Mutating a minibinder against 2-C-methyl-D-erythritol 2,4-cyclodiphosphate synthase

The target was a bacterial 2-C-methyl-D-erythritol 2,4-cyclodiphosphate synthase.

Target sequence: MNSENLFVGIGFDSHRFKKGNGLILAGVFIPFDKSFDAHSDGDIVCHSIIDAILGALPIEFEYNNIGTIFPDNDPKFKNANSLELLNTVVTKISNEFLINNCDVIVVLQEPKLRDYLNDMISNLKRILKTERVNIKPKTGEFMGFIGNKEGAAAFSVISISKKRS

Starting binder: MDELAEEIREKLEAAFGDDDLEVEFELSRTDDGGYRLSFTVRDKDTNRPLFAKESGPFDNEDDLREYVDIAIELLEEALRIARELQ

A model of the two together, with the target as the first chain:
Amino acid sequence: MNSENLFVGIGFDSHRFKKGNGLILAGVFIPFDKSFDAHSDGDIVCHSIIDAILGALPIEFEYNNIGTIFPDNDPKFKNANSLELLNTVVTKISNEFLINNCDVIVVLQEPKLRDYLNDMISNLKRILKTERVNIKPKTGEFMGFIGNKEGAAAFSVISISKKRS
Amino acid sequence: MDELAEEIREKLEAAFGDDDLEVEFELSRTDDGGYRLSFTVRDKDTNRPLFAKESGPFDNEDDLREYVDIAIELLEEALRIARELQ
Repeated sequence: MNSENLFVGIGFDSHRFKKGNGLILAGVFIPFDKSFDAHSDGDIVCHSIIDAILGALPIEFEYNNIGTIFPDNDPKFKNANSLELLNTVVTKISNEFLINNCDVIVVLQEPKLRDYLNDMISNLKRILKTERVNIKPKTGEFMGFIGNKEGAAAFSVISISKKRS
Repeated sequence: MDELAEEIREKLEAAFGDDDLEVEFELSRTDDGGYRLSFTVRDKDTNRPLFAKESGPFDNEDDLREYVDIAIELLEEALRIARELQ
């Protein structure tokens, strides 16, 4: 295997729920009697993908962490739209890297995501500029609070390749 | 800890231990009694890590096991795609 141009990262995010009227996952609003307990929209899918991208980037790359992509004291992150944050990350790396695939596992008991998966995947394909996007909902007891219907987690993998010049 | 580490080694080697790849990992305890896992999948020909991640803390063994299973599923798909792109 010639691996010199291949980079892989895994990302993770989770939030507990609070009383509310729905979740935002991959930029899609999903009606539910709870919302994420977070300072942002709590979009664990987008956040885990950002974490995965940053983990995939080589250590010497200029924009390899959140601080270099979004300089300190930028107020955009306090109530930021997570899909817009993800787009910014992708834009910063796009001159040097192509995203090969993105796979996401979302662990939650409720709500059922089946009717929203196509819209979630469509948003990610548009932002990541790849057709190789999949999202798998799973039920599990990961971290206790998810098994007790008190929150959700997302795990993402991103692979990227250096662009040939 | 020894039994848990051996279980995780067996899973990672079954998933990534082939003629082209090498897996290394370190499992450690946190002060709170949880776990941290560091693992690397490395290309044997170039000696370059394809993947390296320090993860945790995990509160208990079951959370760690579930994380390992999820990471394997995700990484196997990423490696399959990388092999298609060569």

All structures and binding changes here were predicted by a computer model, and none were measured.

The first variant was R48F, in a binder loop where arginine hydrogen-bonded to the backbone of target S3 and L6 and rested against S3 and E4. Predicted binding was reduced, so the starting design remained the current lead. The model could not place the variant with confidence, perhaps because a phenylalanine side chain cannot donate those hydrogen bonds.

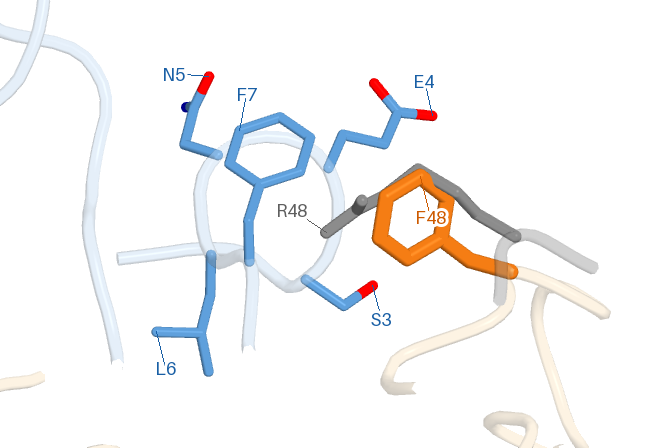
R48F near target residues S3 to F7, with the old side chain gray, the new one orange and the target's residues blue. Each close-up shows one of several predicted models, with close polar atoms joined by dashes; the text counts only contacts that most of the models share.

D45M changed a binder loop aspartate that had no consistent contact with the target. Predicted affinity stayed about level. Methionine found no steady partner either, so the extra hydrophobic surface apparently went unused.

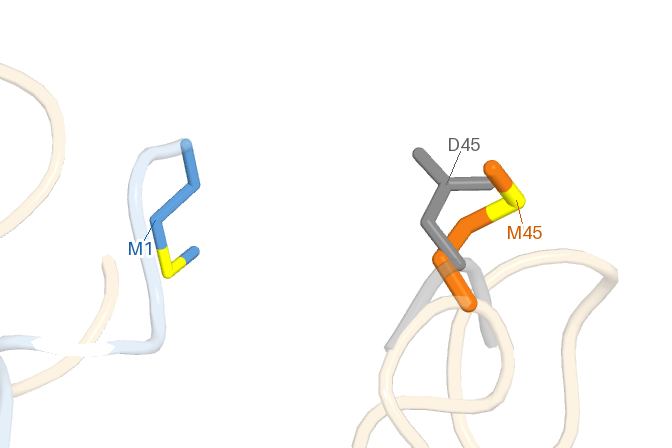
D45M with target M1.

In the binder's second helix, D63V replaced an aspartate that touched target M143 and hydrogen-bonded to its backbone. The mutation was predicted to be harmless. Valine kept the packing without the hydrogen bond, which suggests the bond was dispensable. Elsewhere, binder I70 reached target I105, and binder F51 left target G9.

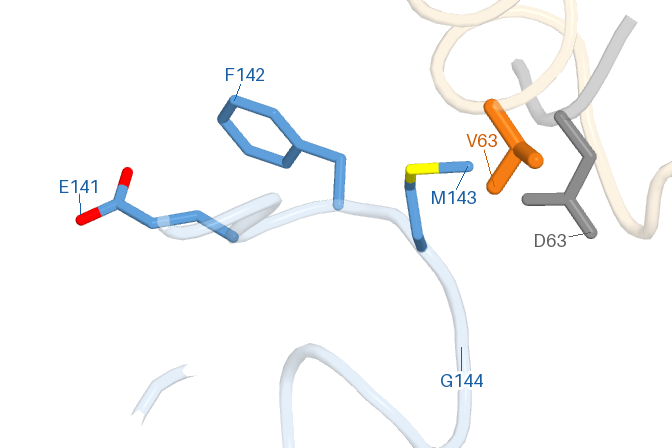
D63V beside target residues E141 to G144.

D63G removed that same side chain from beside target M143 altogether. Again, predicted binding was essentially unchanged. Glycine made no lasting contact, and binder D43 lost its hydrogen bond to target S3, so even the packing at position 63 seemed to count for little.

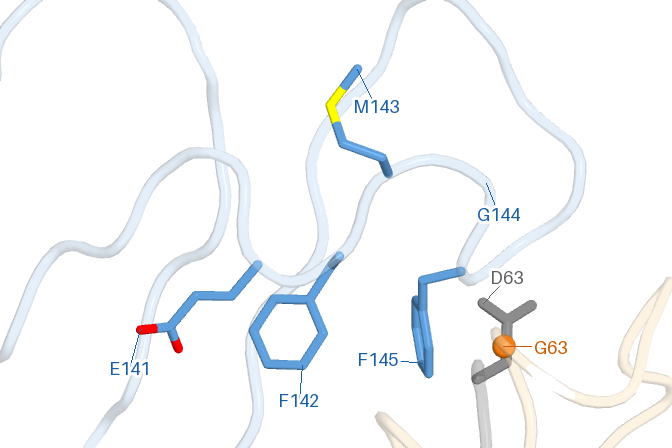
D63G beside target residues E141 to F145.

L75F and E77M came together in the second helix, where the leucine lay against target I10 and the glutamate sat near the like-charged target D103. The modelled interaction got weaker, and no reliable binding arrangement emerged. The larger ring may have fitted poorly, though this variant could not separate the two mutations.

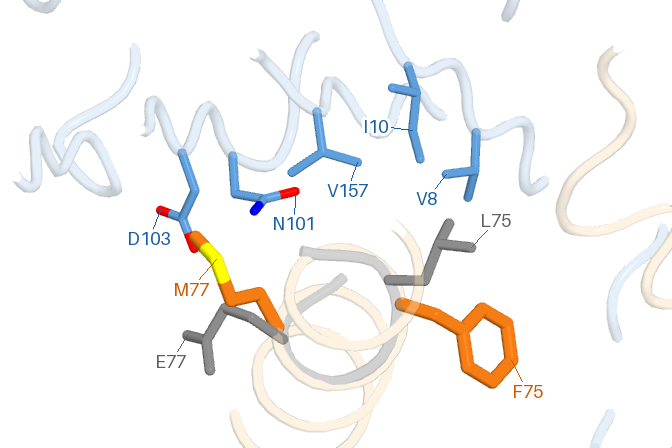
L75F and E77M laid onto the earlier design's pose, with target V8, I10, N101, D103 and V157.

L75N put a polar amide in place of the leucine touching target I10. Predicted affinity fell sharply, and the binder's placement became uncertain. Asparagine probably suited this greasy patch badly, since burying an amide without hydrogen-bond partners is costly.

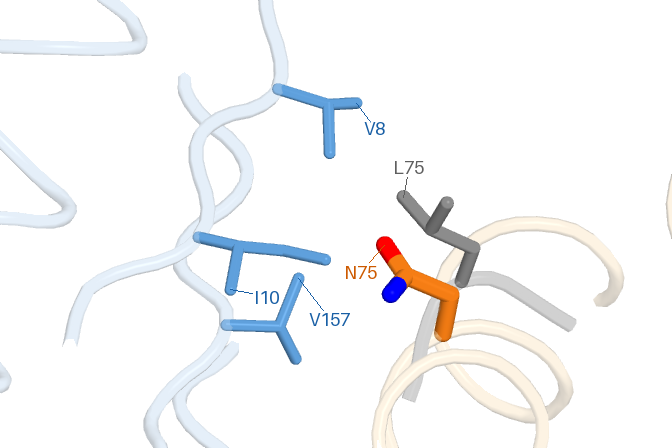
L75N laid onto the earlier design's pose, with target V8, I10 and V157.

Another variant paired A71Q with E73L in the same helix. The alanine only grazed target I10, while the glutamate touched target I105 and formed salt bridges with K136 and K138. Predicted binding was greatly reduced, with no dependable model of the complex. Leucine cannot pair with lysines, and glutamine may have been crowded, so either mutation could have been responsible.

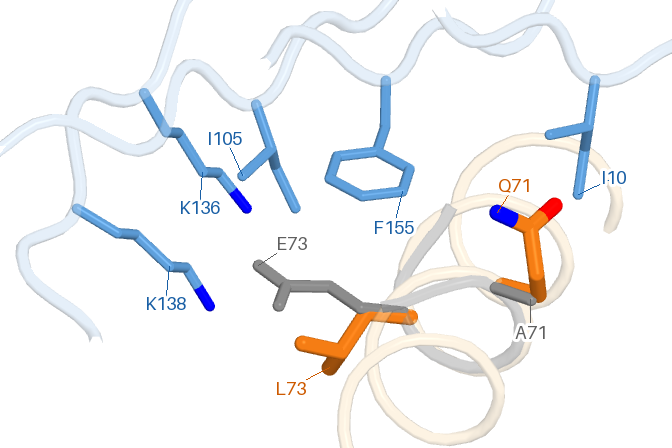
A71Q and E73L laid onto the earlier design's pose, with target I10, I105, K136, K138 and F155.

F58E, at a binder loop residue with no steady target contact, was combined with D63G, at the aspartate beside target M143. The pair was predicted to be harmful, and the model did not settle on a placement. Because D63G alone had been tolerated, F58E was the likelier cause, although the contacts did not show why.

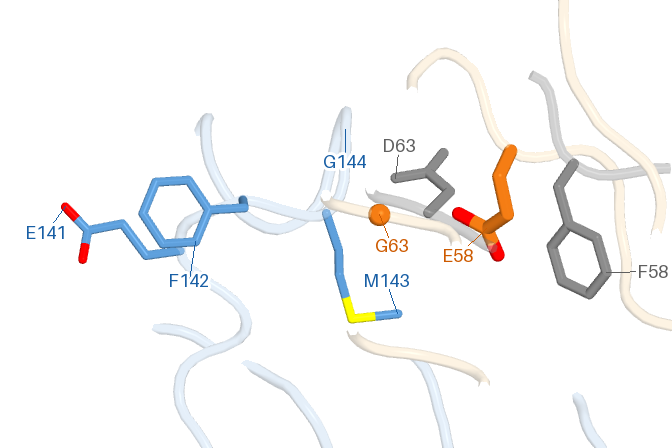
F58E and D63G, with target residues E141 to G144.

T46S trimmed a binder loop threonine that just brushed target S3. The modelled interaction was about as strong as before. Serine formed a hydrogen bond to S3, but such a bond may gain little when water can satisfy both partners. The mutation was not kept.

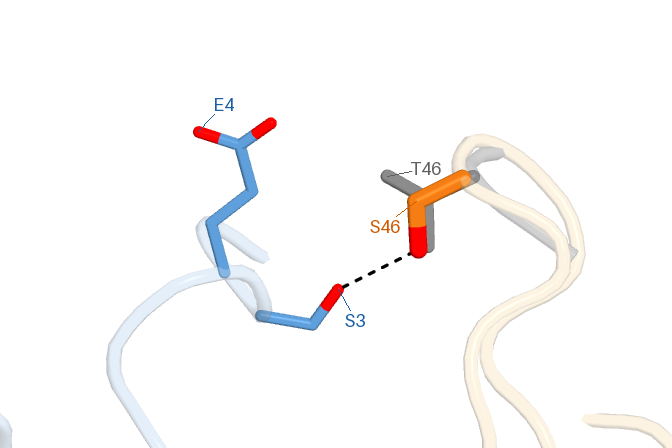
T46S next to target S3 and E4.

F58I returned to the loop phenylalanine that made no regular contact with the target, this time keeping it hydrophobic. Predicted affinity fell, and the binding arrangement was again unclear. Interface contacts did not explain this, but the ring may have supported the binder's own structure in a way that neither isoleucine nor glutamate could.

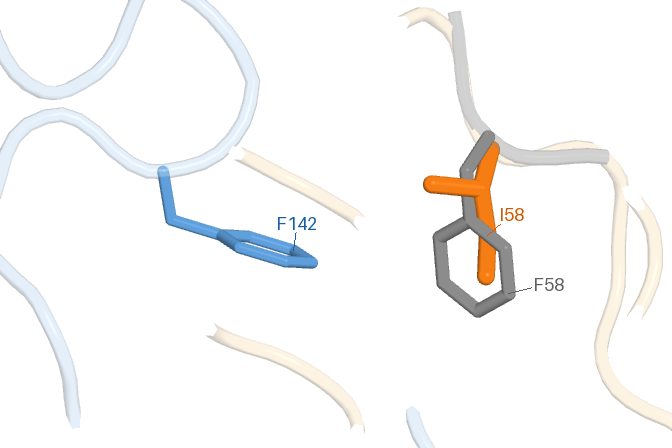
F58I laid onto the earlier design's pose, with target F142.

Near the end of the second helix, A82G removed a methyl group that pressed against target L6. Predicted binding improved, and this variant became the current lead. Glycine only skimmed target L6, N100 and S159, but binder Q86 now reached target N5 and L6, and binder R48 met target F7. Glycine usually destabilizes a helix, yet here the freed space may have let the target's N-terminal segment settle more snugly.

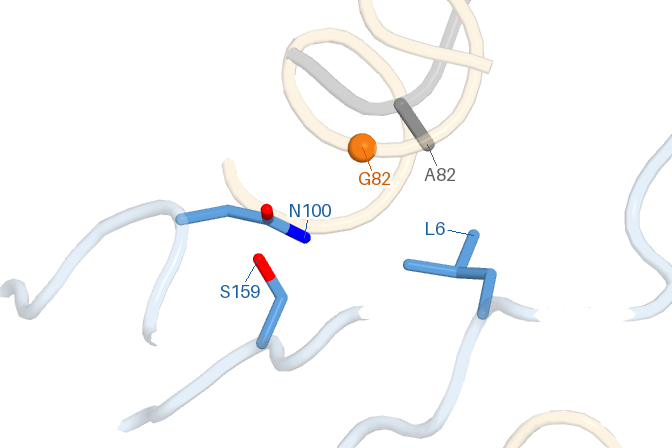
A82G with target L6, N100 and S159.

On that lead, R48K was tried with R83D. Binder R48 hydrogen-bonded to the backbone of target S3 and L6 and touched F7, while binder R83 lay against target M1. The modelled interaction weakened. Lysine kept the hydrogen bonds but traded F7 for S3 and E4, and aspartate still touched M1. Binder D43 gained packing with target S3, but Q86 lost target N5 and L6. Much of what had arrived with A82G was thus undone, though neither mutation could be singled out.

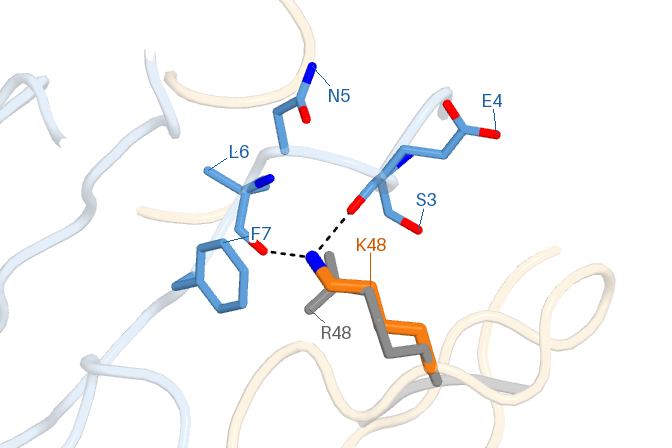
R48K beside target residues S3 to F7.

E73L and L75E altered the binder glutamate paired with target K136 and K138 and the binder leucine resting on target I10. This combination was predicted to be very harmful, and the complex could not be modelled confidently. It removed salt bridges and also put a charge against a hydrophobic patch, either of which might account for the drop.

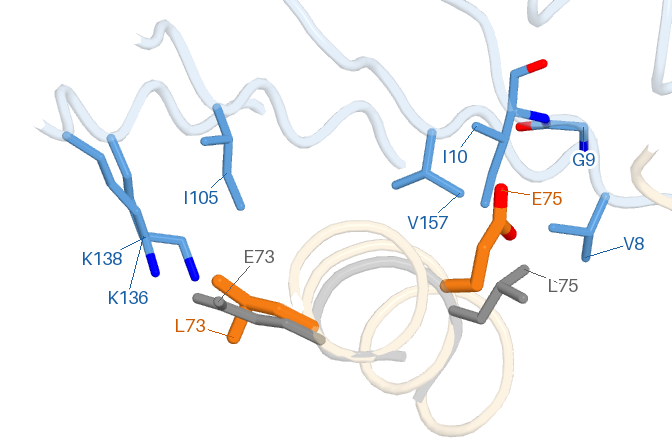
E73L and L75E laid onto the earlier design's pose, with target V8, G9, I10, I105, K136, K138 and V157.

E77R reversed the charge of a second-helix glutamate that, in the current lead, made only glancing contact with target D103. Predicted affinity rose substantially, and the new lead carried both A82G and E77R. Arginine formed a salt bridge with D103, and binder D63 picked up target F142. Turning a pair of nearby negative charges into an attractive pair was the likely source of the gain.

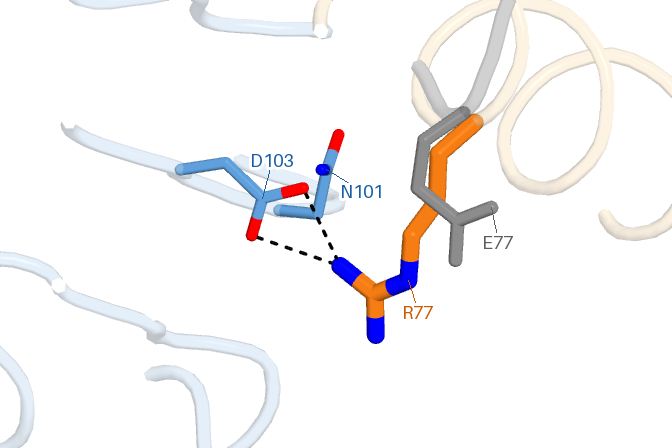
E77R with target N101 and D103.

R48H and E66M were then made together. The loop arginine still held the backbone of target S3 and L6 and touched F7, and the helix glutamate lay against target F142. The modelled interaction got stronger, and both mutations joined the current lead. Histidine kept the arginine's contacts and added packing on S3 and E4, while methionine stayed on F142. Binder T46 gained a hydrogen bond to target S3, L50 shifted from target S3 to L6, R77 packed against target D103, and D63 left F142. A compact hydrogen-bonding ring may suit the target's backbone, and methionine is a natural partner for phenylalanine, but their separate contributions were unknown.

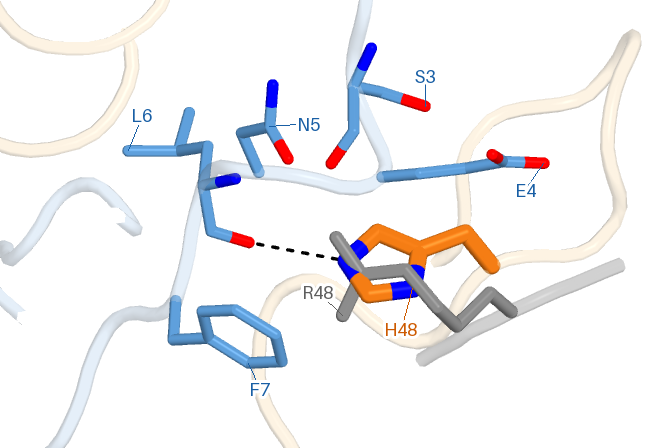
R48H beside target residues S3 to F7.

L79I swapped a second-helix leucine touching target V8 for its isomer. Predicted binding was effectively unchanged, and the lead stayed as it was. Isoleucine made only faint contact with target L6 and V8. Binder T46 lost its hydrogen bond to target S3 and Q86 left target L6, suggesting that these contacts were not decisive.

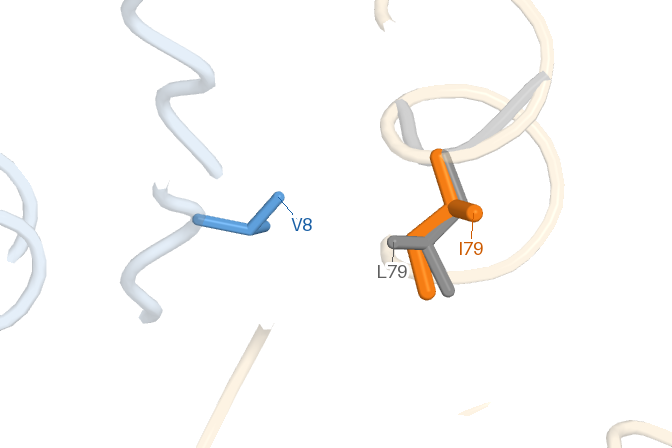
L79I with target V8.

L75F was tried alone, replacing a binder leucine that now touched both target V8 and I10. Predicted affinity fell steeply, and the mutation was dropped. Phenylalanine kept V8 but lost I10. Binder F51 also lost target V8, and D43 and T46 lost contacts with target S3, although binder K53 gained a salt bridge with target D51. The bulky ring probably disturbed its neighbors, so this site seemed to need leucine's shape as well as its hydrophobicity.

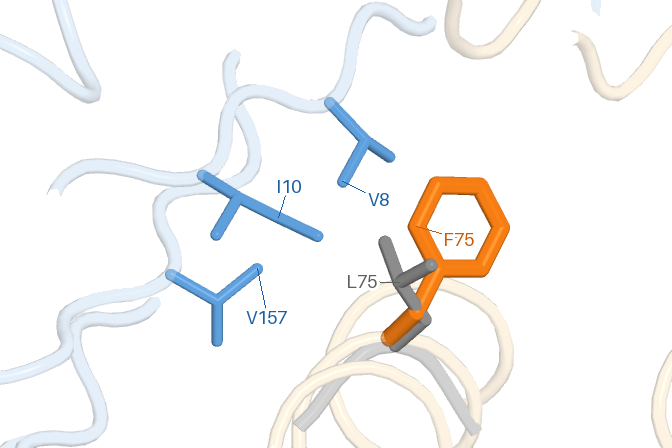
L75F with target V8, I10 and V157.

The best design overall carried R48H, E66M, E77R and A82G. Its predicted binding was much improved over the start, and its interface was modelled with confidence.

Final binder: MDELAEEIREKLEAAFGDDDLEVEFELSRTDDGGYRLSFTVRDKDTNHPLFAKESGPFDNEDDLRMYVDIAIELLERALRIGRELQ

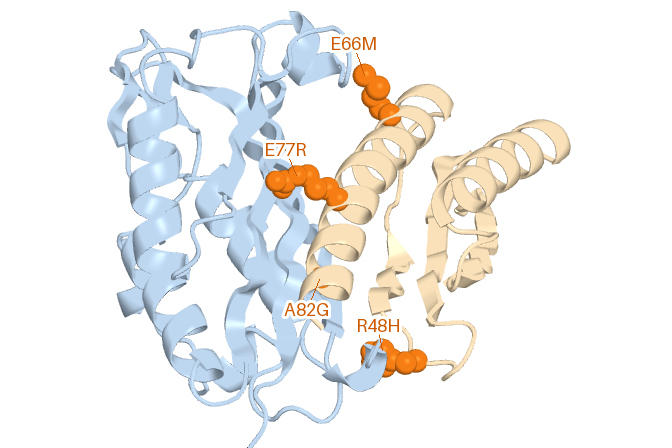
The final complex, with the target pale blue, the binder pale orange and the side chains that differ from the start as orange spheres.

Against this target, the predictions favor a closely fitted hydrophobic center. The binder's third strand paired backbone to backbone with target V8 through L50, while F51 covered target V8 to I10 and K53 hydrogen-bonded to the I10 backbone. From the second helix, L75 and L79 met the same patch, and Y67, I70, L74 and A78 covered the area around target F155 and V157. Most of these residues were never mutated, but the evidence at binder position 75 favors leucine over polar or aromatic replacements.

Around that center, the predictions favor complementary charges, above all arginine at binder position 77 facing target D103. Glutamate at 73, opposite target K136 and K138, looks worth keeping, though it was never changed alone. The model also prefers glycine at binder 82, near target L6, and a hydrogen-bond donor at 48 for the target's N-terminal backbone, with histidine there and methionine at 66, on target F142, the best pairing tried. Binder positions 45, 46, 63 and 79 tolerated the substitutions tested. The changes to avoid, by these predictions, are an acid facing target D103, phenylalanine at binder 48, and replacing binder L75 or F58, even though F58 had no steady hold on the target.